# Minibinder substitutions against a leucine-rich repeat protein

The target is the leucine-rich repeat-containing protein C10orf11-like protein from Neoptera.

Target sequence: MDFVIIEEEDLLQDNNIYVNNSAVVFNNKRLSYVGQDCWKIPPVLVQMYGTKVQFLDLSFNCLMTLQGVEMFPNLEELVLDNNKLSDSVLVPQLPNLHILSLNKNNISNLESLLTKIAKNLPSLHYLSLLGNAACPNQLSDADKDEEDYQRYRFYVLYHLPRLKFLDSRCVTSEEWKEAQHRGKFMKIIRPESSHVSHRSDTCGGSPPSTYTPLPTSSRCIGDHQGAYGKCRYRYSGKHSEGNRFIQNSDL

Starting minibinder sequence: MTKEEVIAEVKRRGEESGGALPLIFEEYRESLRMIQSLPFSDEDKQELAQIAMSIFAEVFKDFWKRFE

In silico complex, binder last:
């Protein structure tokens, strides 16, 4: 894709994006620009570092687009946690990208995303989607939530059979085999449209918003508290919503 | 906090986070946010952030070695 070729001047035209130079961290092919509220990748980072970068962390911004990321041709790892990326996100061709983390964005259409990934990220072996609507809440203790999460994992692995790591767990060969066996069937069933009833899930799994995210800060934690503990011991826990409540409830 | 105390805290966070990839990402980002919030000059903040990145680059490397 060559939009950038003639539009390098357009990247510079977006100079009204403030760049906090003290937050630009570059060392040994790794570039971080974390927690700075930019809605788009600042063009100056592309200009100064582009071909030098293999690891790029842009987490905790307000990114709504990946425009500019294609100007990092050697990129192998991309962390975009806690941004505003949605189902409309364009995923450019990144032939060397091995690791993509998209935790805590606004992605709700899993099939749409997986189609783009399969087409444009041929080397991807690690994907994380925790905290998006497209990813069922795996931190609830409810057996139903674990079953939903397992179906989601099978669905992802059917579409991306080369993944070695999904979310926070390795892909086992048993899981992979089951995903390939089930995958044809799952295309007919829309896992995200189970509108699970808000109060009783016996109402039928229609409303999607009622399986609750788990973390201590904003969930149906009530379901969970019998188990505990919960989320408070092993994690740093301090940065709650953008974060790991995965594993919070084990142990 | 002095620079030395910040570096020690970042090392502690790195050591505690190495068991899970999401925790490593979280503690790295929280270390960078901590450095930004402290009353250092911009030059010192950049120096500390580069040290934090180097510390966590080793934590990331060690984590990925478990898949080889």
């Amino acid at each position: 894709m060559d939009f950038v070729i003639i539009e390098e001047e357009d990247l510079l035209q977006d100079n009204n994006i403030y760049v906090n130079n003290s937050a630009v961290v570059f060392n040994n092919k790794r570039l971080s620009y974390v927690g700075q509220d930019c809605w788009k990748i600042p063009p100056v980072l592309v200009q100064m570092y582009g071909t030098k970068v293999q690891f790029l962390d842009l987490s905790f911004n307000c990114l709504m687009t990946l425009q500019g990321v294609e100007m990092f041709p050697n990129l192998e790892e991309l962390v975009l946690d806690n941004n505003k990326l949605s189902d409309s996100v364009l995923v450019p061709q990144l032939p060397n990208l091995h690791i993509l983390s998209l935790n805590k964005n606004n992605i709700s259409n899993l099939e749409s995303l997986l189609t783009k990934i399969a087409k444009n990220l041929p080397s991807l072996h690690y994907l994380s989607l925790l905290g998006n609507a497209a990813c069922p809440n795996q931190l609830s203790d409810a057996d139903k939530d674990e079953e939903d999460y397992q179906r989601y994992r099978f669905y992802v692995l059917y579409h991306l059979p080369r993944l070695k790591f999904l979310d926070s767990r390795c892909v086992t060969s048993e899981e992979w085999k089951e995903a390939q066996h089930r995958g044809k069937f799952m295309k007919i069933i829309r896992p995200e449209s189970s509108h699970v009833s808000h109060r009783s899930d016996t109402c039928g799994g229609s409303p999607p918003s009622t399986y609750t995210p788990l973390p201590t800060s904003s969930r149906c934690i009530g379901d969970h508290q019998g188990a505990y503990g919960k989320c408070r011991y092993r994690y740093s826990g301090k940065h709650s919503e953008g974060n790991r409540f995965i594993q919070n409830s084990d142990l | 906090m002095t620079k030395e105390e910040v570096i020690a805290e970042v090392k502690r966070r790195g050591e505690e986070s190495g068991g899970a990839l999401p925790l490593i990402f979280e503690e790295y980002r929280e270390s960078l946010r901590m450095i930004q919030s402290l009353p250092f000059s911009d030059e010192d903040k950049q120096e500390l952030a580069q040290i934090a990145m180097s510390i966590f680059a080793e934590v990331f490397k060690d984590f990925w070695k478990r898949f080889e």

All structures and binding outcomes here are computed predictions, and none has been checked by experiment.

## Trial 1: Phe67→Tyr

Versus the starting design, the Phe67→Tyr variant is predicted to be the stronger binder, and it becomes the working design. Phe67, near the end of the binder's helix 3, rests against target Phe165. Tyrosine keeps that aromatic pairing and, as the binder shifts, also reaches target Cys170. The extra reach of its hydroxyl may help, though the shift itself could also contribute.

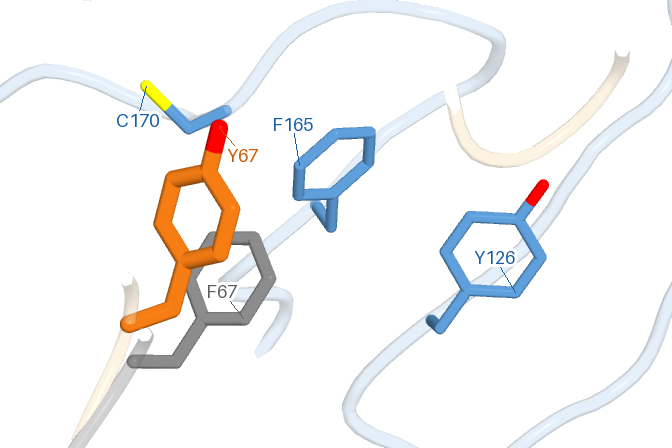
Phe67→Tyr, with the old side chain in gray, the new one in orange, and target Tyr126, Phe165 and Cys170 in blue. In every panel, a dashed line is a polar contact in that particular model; the text goes by what most predictions agree on, which may be fewer bonds.

## Trial 2: Met53→Ser

Benchmarked against the working design, Met53→Ser ranks higher for predicted binding and is carried forward. Met53, in helix 3, lies across target Val25, Asn27, Arg30 and Leu31, whereas serine only grazes Val25, Asn27 and Arg30. The binder resettles, bringing its Pro22 onto target Tyr126 while its Gln50 and Tyr67 leave target Val25 and Cys170, respectively. A small polar residue may suit this partly polar patch better than bulky methionine, even with less packing.

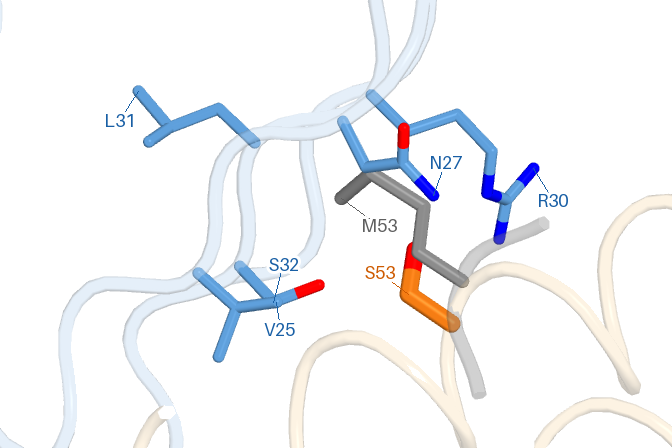
Met53→Ser beside target Val25, Asn27, Arg30 and Leu31.

## Trial 3: Phe63→Ile

For Phe63→Ile, the computed consequence for complex formation is a large loss, so Phe63 stays. Its ring extends from helix 3 to target Phe165, while isoleucine finds no lasting partner. Binder Tyr67 regains target Cys170 in the altered pose, but this does not compensate. Hydrophobicity alone seems insufficient here, and the length and flat face of the ring probably matter.

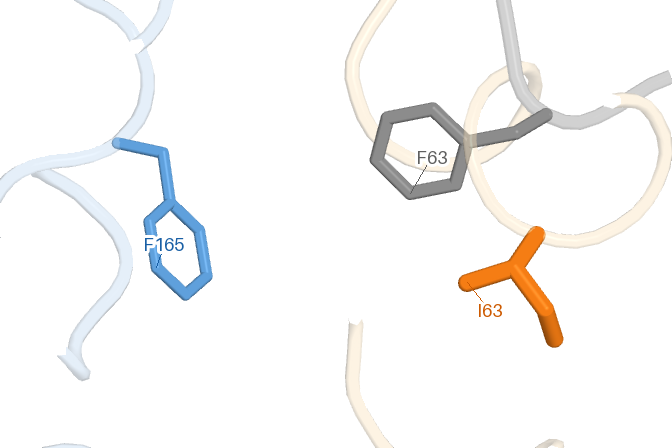
Phe63→Ile with target Phe165.

## Trial 4: Gly19→Glu

Under Gly19→Glu, modelled binding is impaired, and the substitution is dropped. Neither residue makes steady contact with the target from this binder loop, yet the pose changes. Binder Trp64 trades target Phe165 for Tyr126, binder Pro22 leaves Tyr126, and binder Tyr67 picks up target Cys170. The effect looks indirect: glycine allows backbone angles that other residues disfavor, and the loop may rely on them.

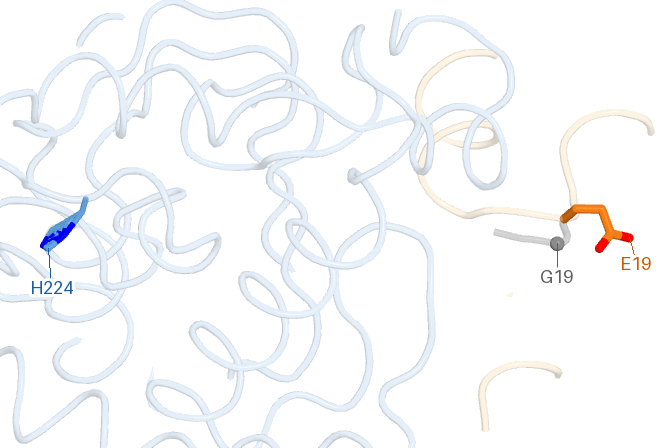
Gly19→Glu with target His224.

## Trial 5: Lys45→Gln

With Lys45→Gln, the binder is predicted to hold the target far less tightly, so Lys45 is retained. This helix 3 lysine only brushes target Ser22, yet the glutamine variant cannot be placed reliably on the target. So light a contact does not explain so large a loss. The positive charge may matter, or the lysine may support the binder's own fold.

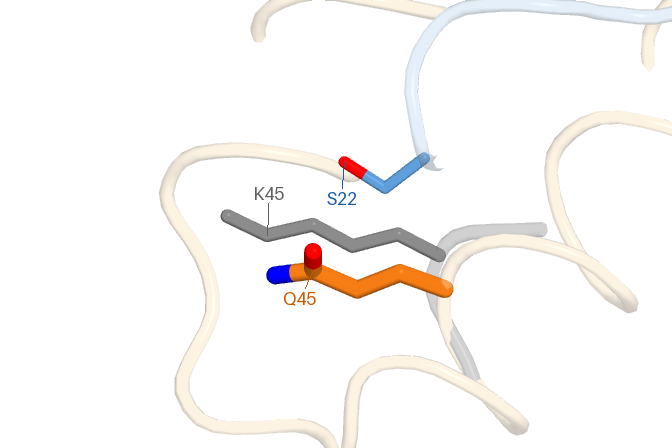
Lys45→Gln with target Ser22.

## Trial 6: Arg29→Ile

The Arg29→Ile variant's engagement with the target is expected to fade sharply, and the working design is unchanged. Arg29, in helix 2, lies against target Phe60 and Asp81, forming a salt bridge with Asp81 and a hydrogen bond to Asn82. The isoleucine variant has no dependable pose, so the cause is uncertain. Besides removing those polar contacts, it puts a rigid, branched hydrophobic group at a partly polar site, where it may fit poorly.

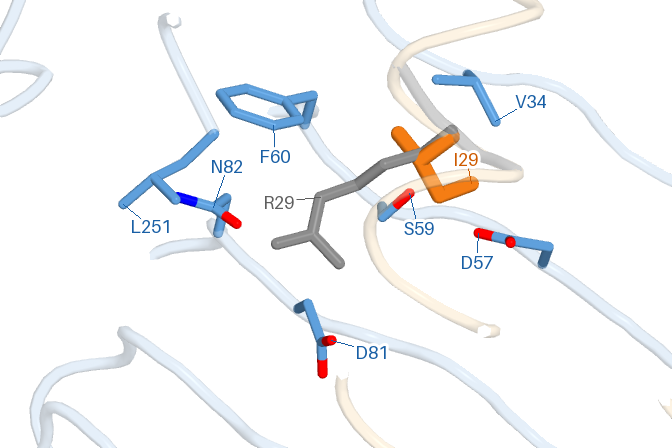
Arg29→Ile, with the variant laid onto the earlier design's pose, near target Phe60, Asp81 and Asn82.

## Trial 7: Phe25→Asn

Versus the working design, Phe25→Asn is predicted to give a much weaker binder and is set aside. Phe25 reaches from helix 2 onto target strand residues Glu77, Val79, Ile99, Ser101 and Tyr126, while asparagine only skims Glu77 and Val79. In the shifted pose, binder Tyr28 meets target Arg30, but binder Arg29, Ala49 and Trp64 lose target Asn82, Val25 and Phe165, respectively. The ring probably anchors the helix by covering a surface that a small amide cannot.

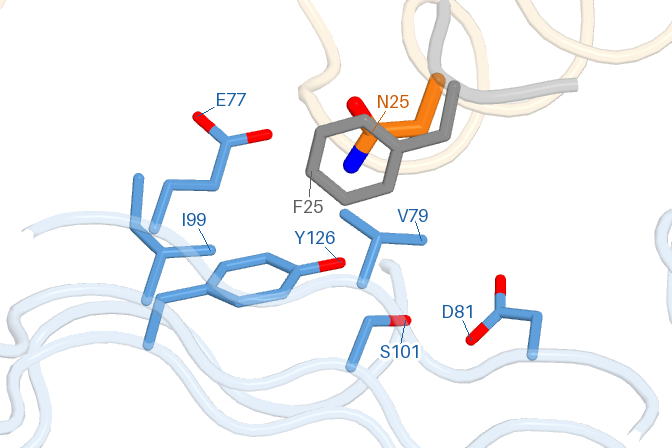
Phe25→Asn among target Glu77, Val79, Ile99, Ser101 and Tyr126.

## Trial 8: Gln36→His

Benchmarked against the working design, Gln36→His ranks far lower for computed binding and is not kept. Binder Gln36, in helix 2, hydrogen-bonds to target Asn20 and Ser22, including the Ser22 backbone, and sits against Ala23. Histidine makes only glancing contact with Ser22, Ala23 and the target's own Gln36. As the binder moves, its Arg29 loses target Asn82 and its Trp64 loses target Phe165. The stiffer ring likely cannot put donors and acceptors where the flexible amide does.

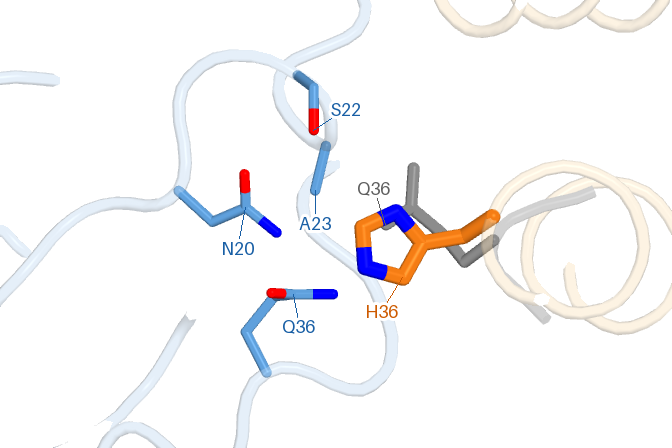
Binder Gln36→His beside target Asn20, Ser22, Ala23 and Gln36.

## Trial 9: Leu23→Arg

The predicted result of Leu23→Arg for complex formation is a loss, so Leu23 remains. Neither side chain holds a steady contact with the target from this helix 2 position. The pose changes, but the contacts do not account for the outcome.

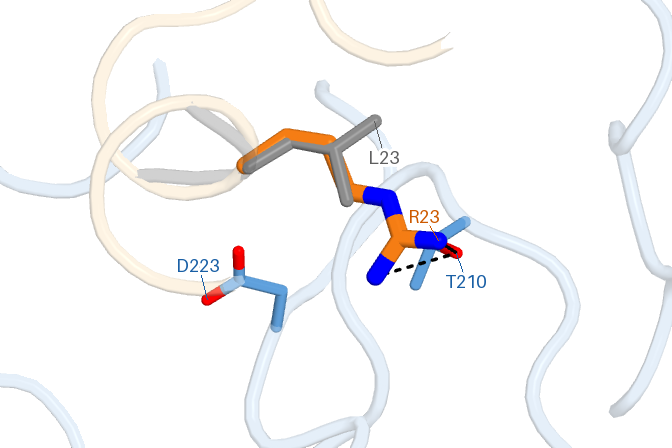
Leu23→Arg, with the old binder laid onto the new pose, alongside target Thr210 and Asp223.

## Trial 10: Phe60→Lys

Modelled binding under Phe60→Lys is greatly improved, and the substitution joins the working design. Binder Phe60, in helix 3, leans on target Arg30, whereas lysine lies against target Glu77 and forms a salt bridge with it. In the new pose, binder Ser53 hydrogen-bonds to target Arg30 and binder Lys45 settles against target Ser22. Binder Pro22 and Arg33 leave target Tyr126 and Val34, respectively. Pairing a long, positive side chain with the acidic Glu77 is the likeliest source of the gain.

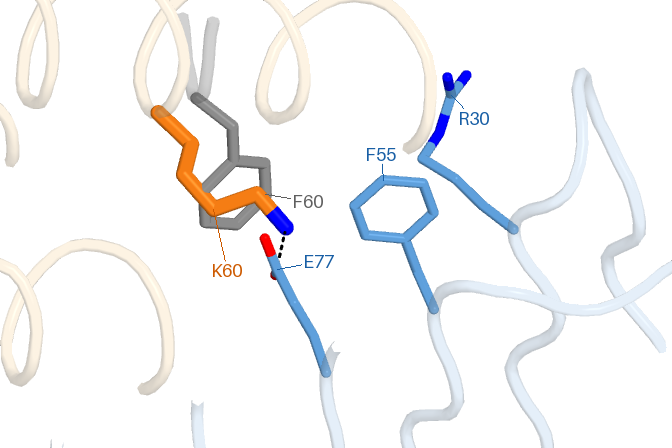
Binder Phe60→Lys with target Arg30, Phe55 and Glu77.

## Trial 11: Glu30→Ile

With Glu30→Ile, the binder is predicted to bind about as tightly as before, and Glu30 stays. This helix 2 glutamate only grazes target Phe60. Isoleucine, in a shifted pose, nestles against target Tyr235 and Ile246. The new hydrophobic contact brings no clear benefit, perhaps because it costs a well-solvated, helix-friendly residue.

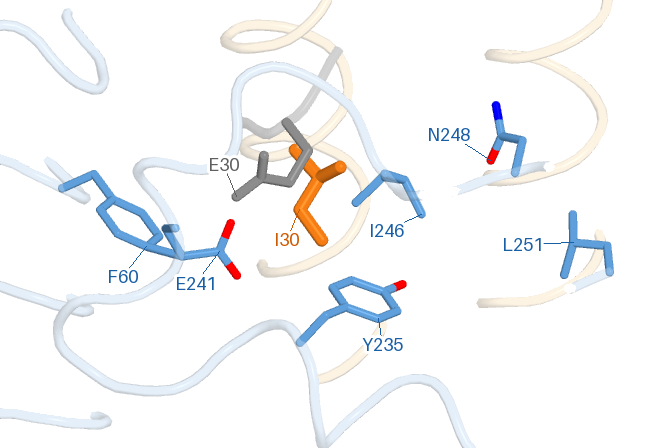
Glu30→Ile near target Phe60, Tyr235 and Ile246.

## Trial 12: Tyr28→Gly

The Tyr28→Gly variant's predicted engagement with the target falls steeply, so Tyr28 is retained. From helix 2, the tyrosine hydrogen-bonds to target Ser32 and presses against Ser32 and Asp57. Glycine keeps none of this, and the displaced binder also loses its Lys45 contact with target Ser22 and its Ser53 hydrogen bond to target Arg30. Removing the ring and hydroxyl probably costs an anchor, and glycine may loosen the helix as well.

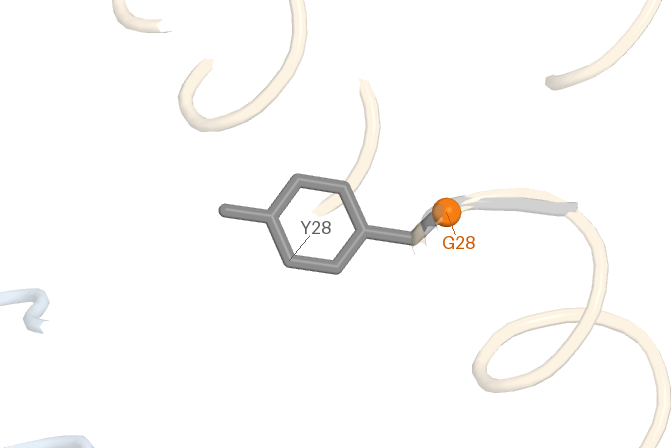
Tyr28→Gly, with the old binder laid onto the new pose and no target residue close enough to draw.

## Trial 13: Glu27→Lys

Versus the working design, the Glu27→Lys variant is expected to be about an equally good binder, and it is not adopted. The pose moves, but neither residue steadily engages the target from this helix 2 position. That may be why even a charge reversal is tolerated.

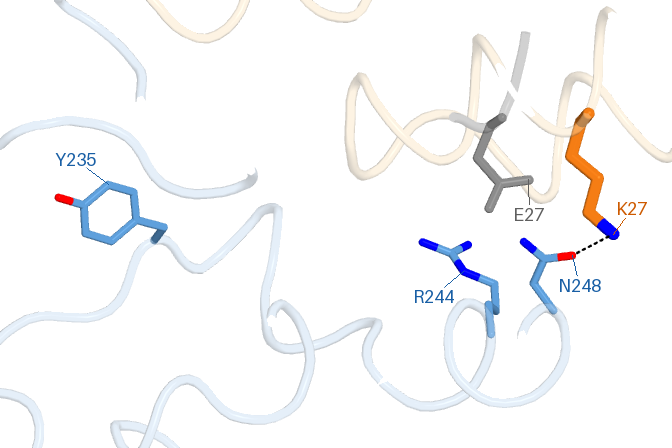
Glu27→Lys with target Tyr235, Arg244 and Asn248.

## Trial 14: Arg13→Lys

Benchmarked against the working design, Arg13→Lys ranks about equally for predicted binding, and Arg13 stays. This helix 1 position has no lasting target contact before or after, although the binder shifts. Exchanging one positive side chain for another presumably changes little here.

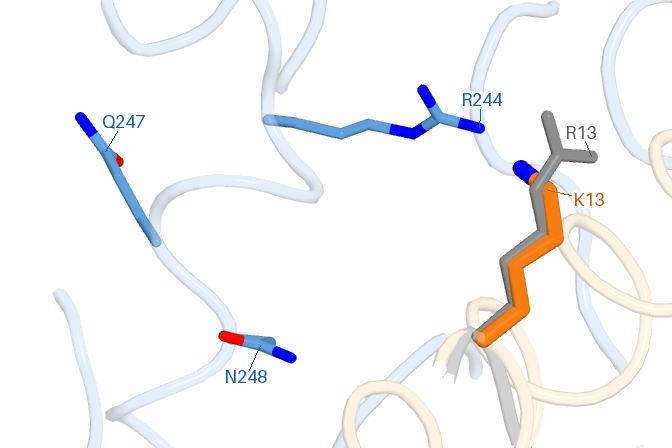
Arg13→Lys with target Arg244, Gln247 and Asn248.

## Trial 15: Glu16→Asp

Glu16→Asp makes essentially no difference to computed complex formation and is not carried forward. It shortens a helix 1 side chain while keeping its charge. The pose adjusts, but neither acid has a steady partner on the target, which is consistent with the neutral result.

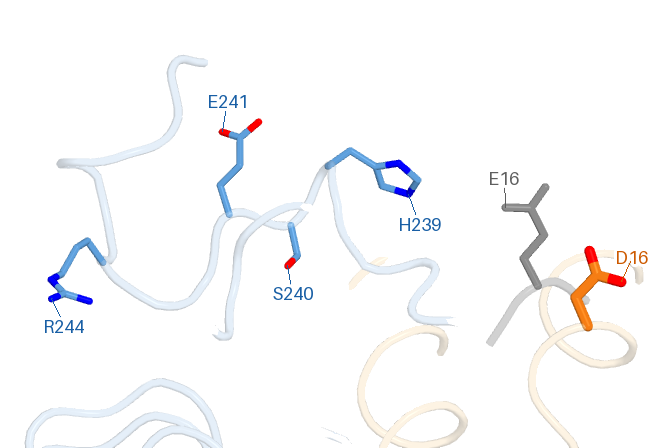
Glu16→Asp with target His239, Ser240, Glu241 and Arg244.

## Trial 16: Ser17→Ala

Predicted binding under Ser17→Ala is roughly preserved, and the working design keeps Ser17. Neither small residue makes sustained contact with the target from helix 1. Binder Lys45 comes away from target Ser22 at no evident cost, suggesting that this contact contributes little.

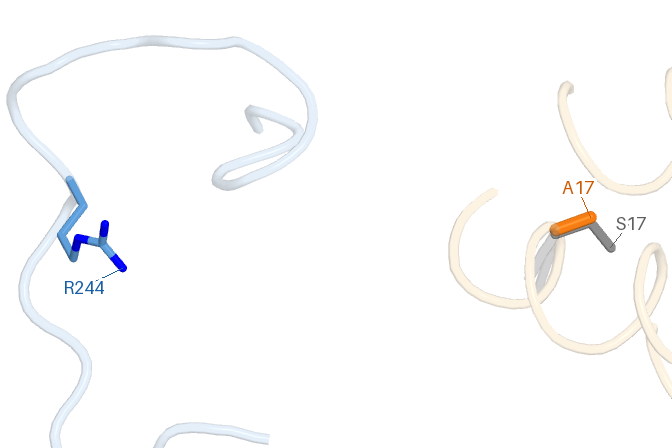
Ser17→Ala with target Arg244.

## Trial 17: Arg29→Gly

With Arg29→Gly, the binder is predicted to bind more tightly, and the substitution is kept. Arg29 at this stage lies against target Ser59, Phe60 and Asp81, with its salt bridge to Asp81 and hydrogen bond to Asn82. Glycine only brushes target Val34, Ser59 and Phe60, and binder Lys45 leaves target Ser22 as the pose shifts.

These lost contacts do not explain a gain, but they show that the salt bridge is dispensable in this design. Having no side chain may let helix 2 settle in a way that branched isoleucine obstructs. The comparison is imperfect, since Arg29→Ile is tested without Lys60 in the binder.

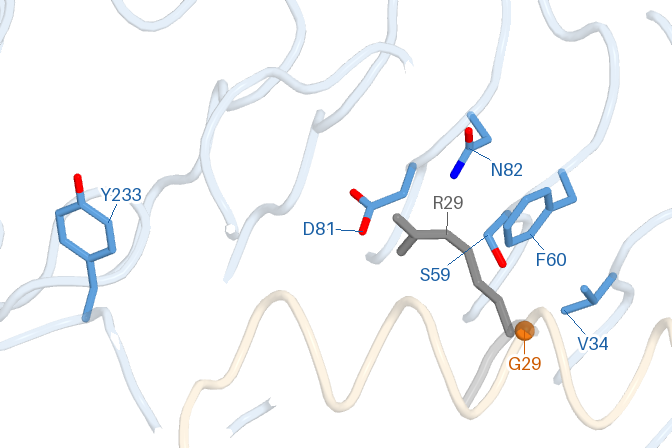
Arg29→Gly near target Val34, Ser59, Phe60, Asp81 and Asn82.

## The design with Arg29→Gly, Met53→Ser, Phe60→Lys and Phe67→Tyr

The best design overall carries these four substitutions. It ranks far above the start for predicted binding, and its interface is modelled with confidence.

Final sequence: MTKEEVIAEVKRRGEESGGALPLIFEEYGESLRMIQSLPFSDEDKQELAQIASSIFAEVKKDFWKRYE

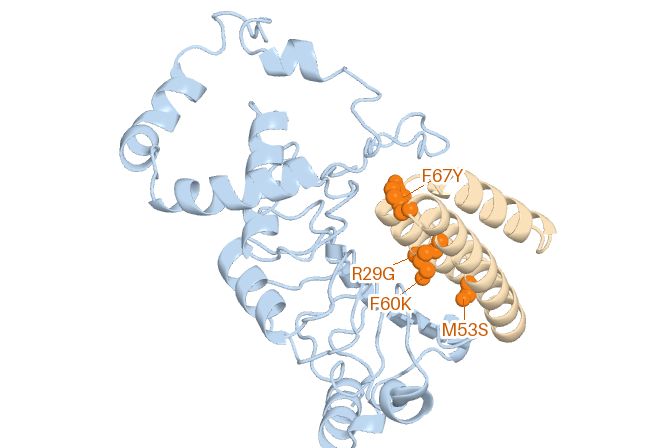
The whole final complex, with the target in pale blue, the binder in pale orange and the side chains that differ from the start as orange spheres.

## What this target wants from a binder

The predictions favor an interface carried by binder helices 2 and 3. On helix 2, they favor an aromatic ring at position 25 over target Val79 and Ile99, tyrosine at 28 against target Ser32 and Asp57, and glutamine at 36 for hydrogen bonds to target Asn20 and Ser22. At 29, glycine is preferred to arginine despite making less contact.

On helix 3, they favor a small polar residue at 53 beside target Arg30, a positive side chain at 60 opposite target Glu77, and phenylalanine at 63 and tyrosine at 67 around target Phe165. The final model also has binder Trp64 against target Ile99 and Phe165, a salt bridge from binder Glu26 to target Lys104, and hydrogen bonds from binder Gln46, Gln50 and Ser54 to the target's Val24 to Asn27 stretch, though no trial tests these positions.

The predictions argue against isoleucine at 29, histidine at 36, and removing the rings at 25, 28 or 63. They also favor keeping Gly19, Leu23 and Lys45, so scant target contact does not make a position free to change. The substitutions tried at 13, 16, 17, 27 and 30 are tolerated but bring no predicted advantage.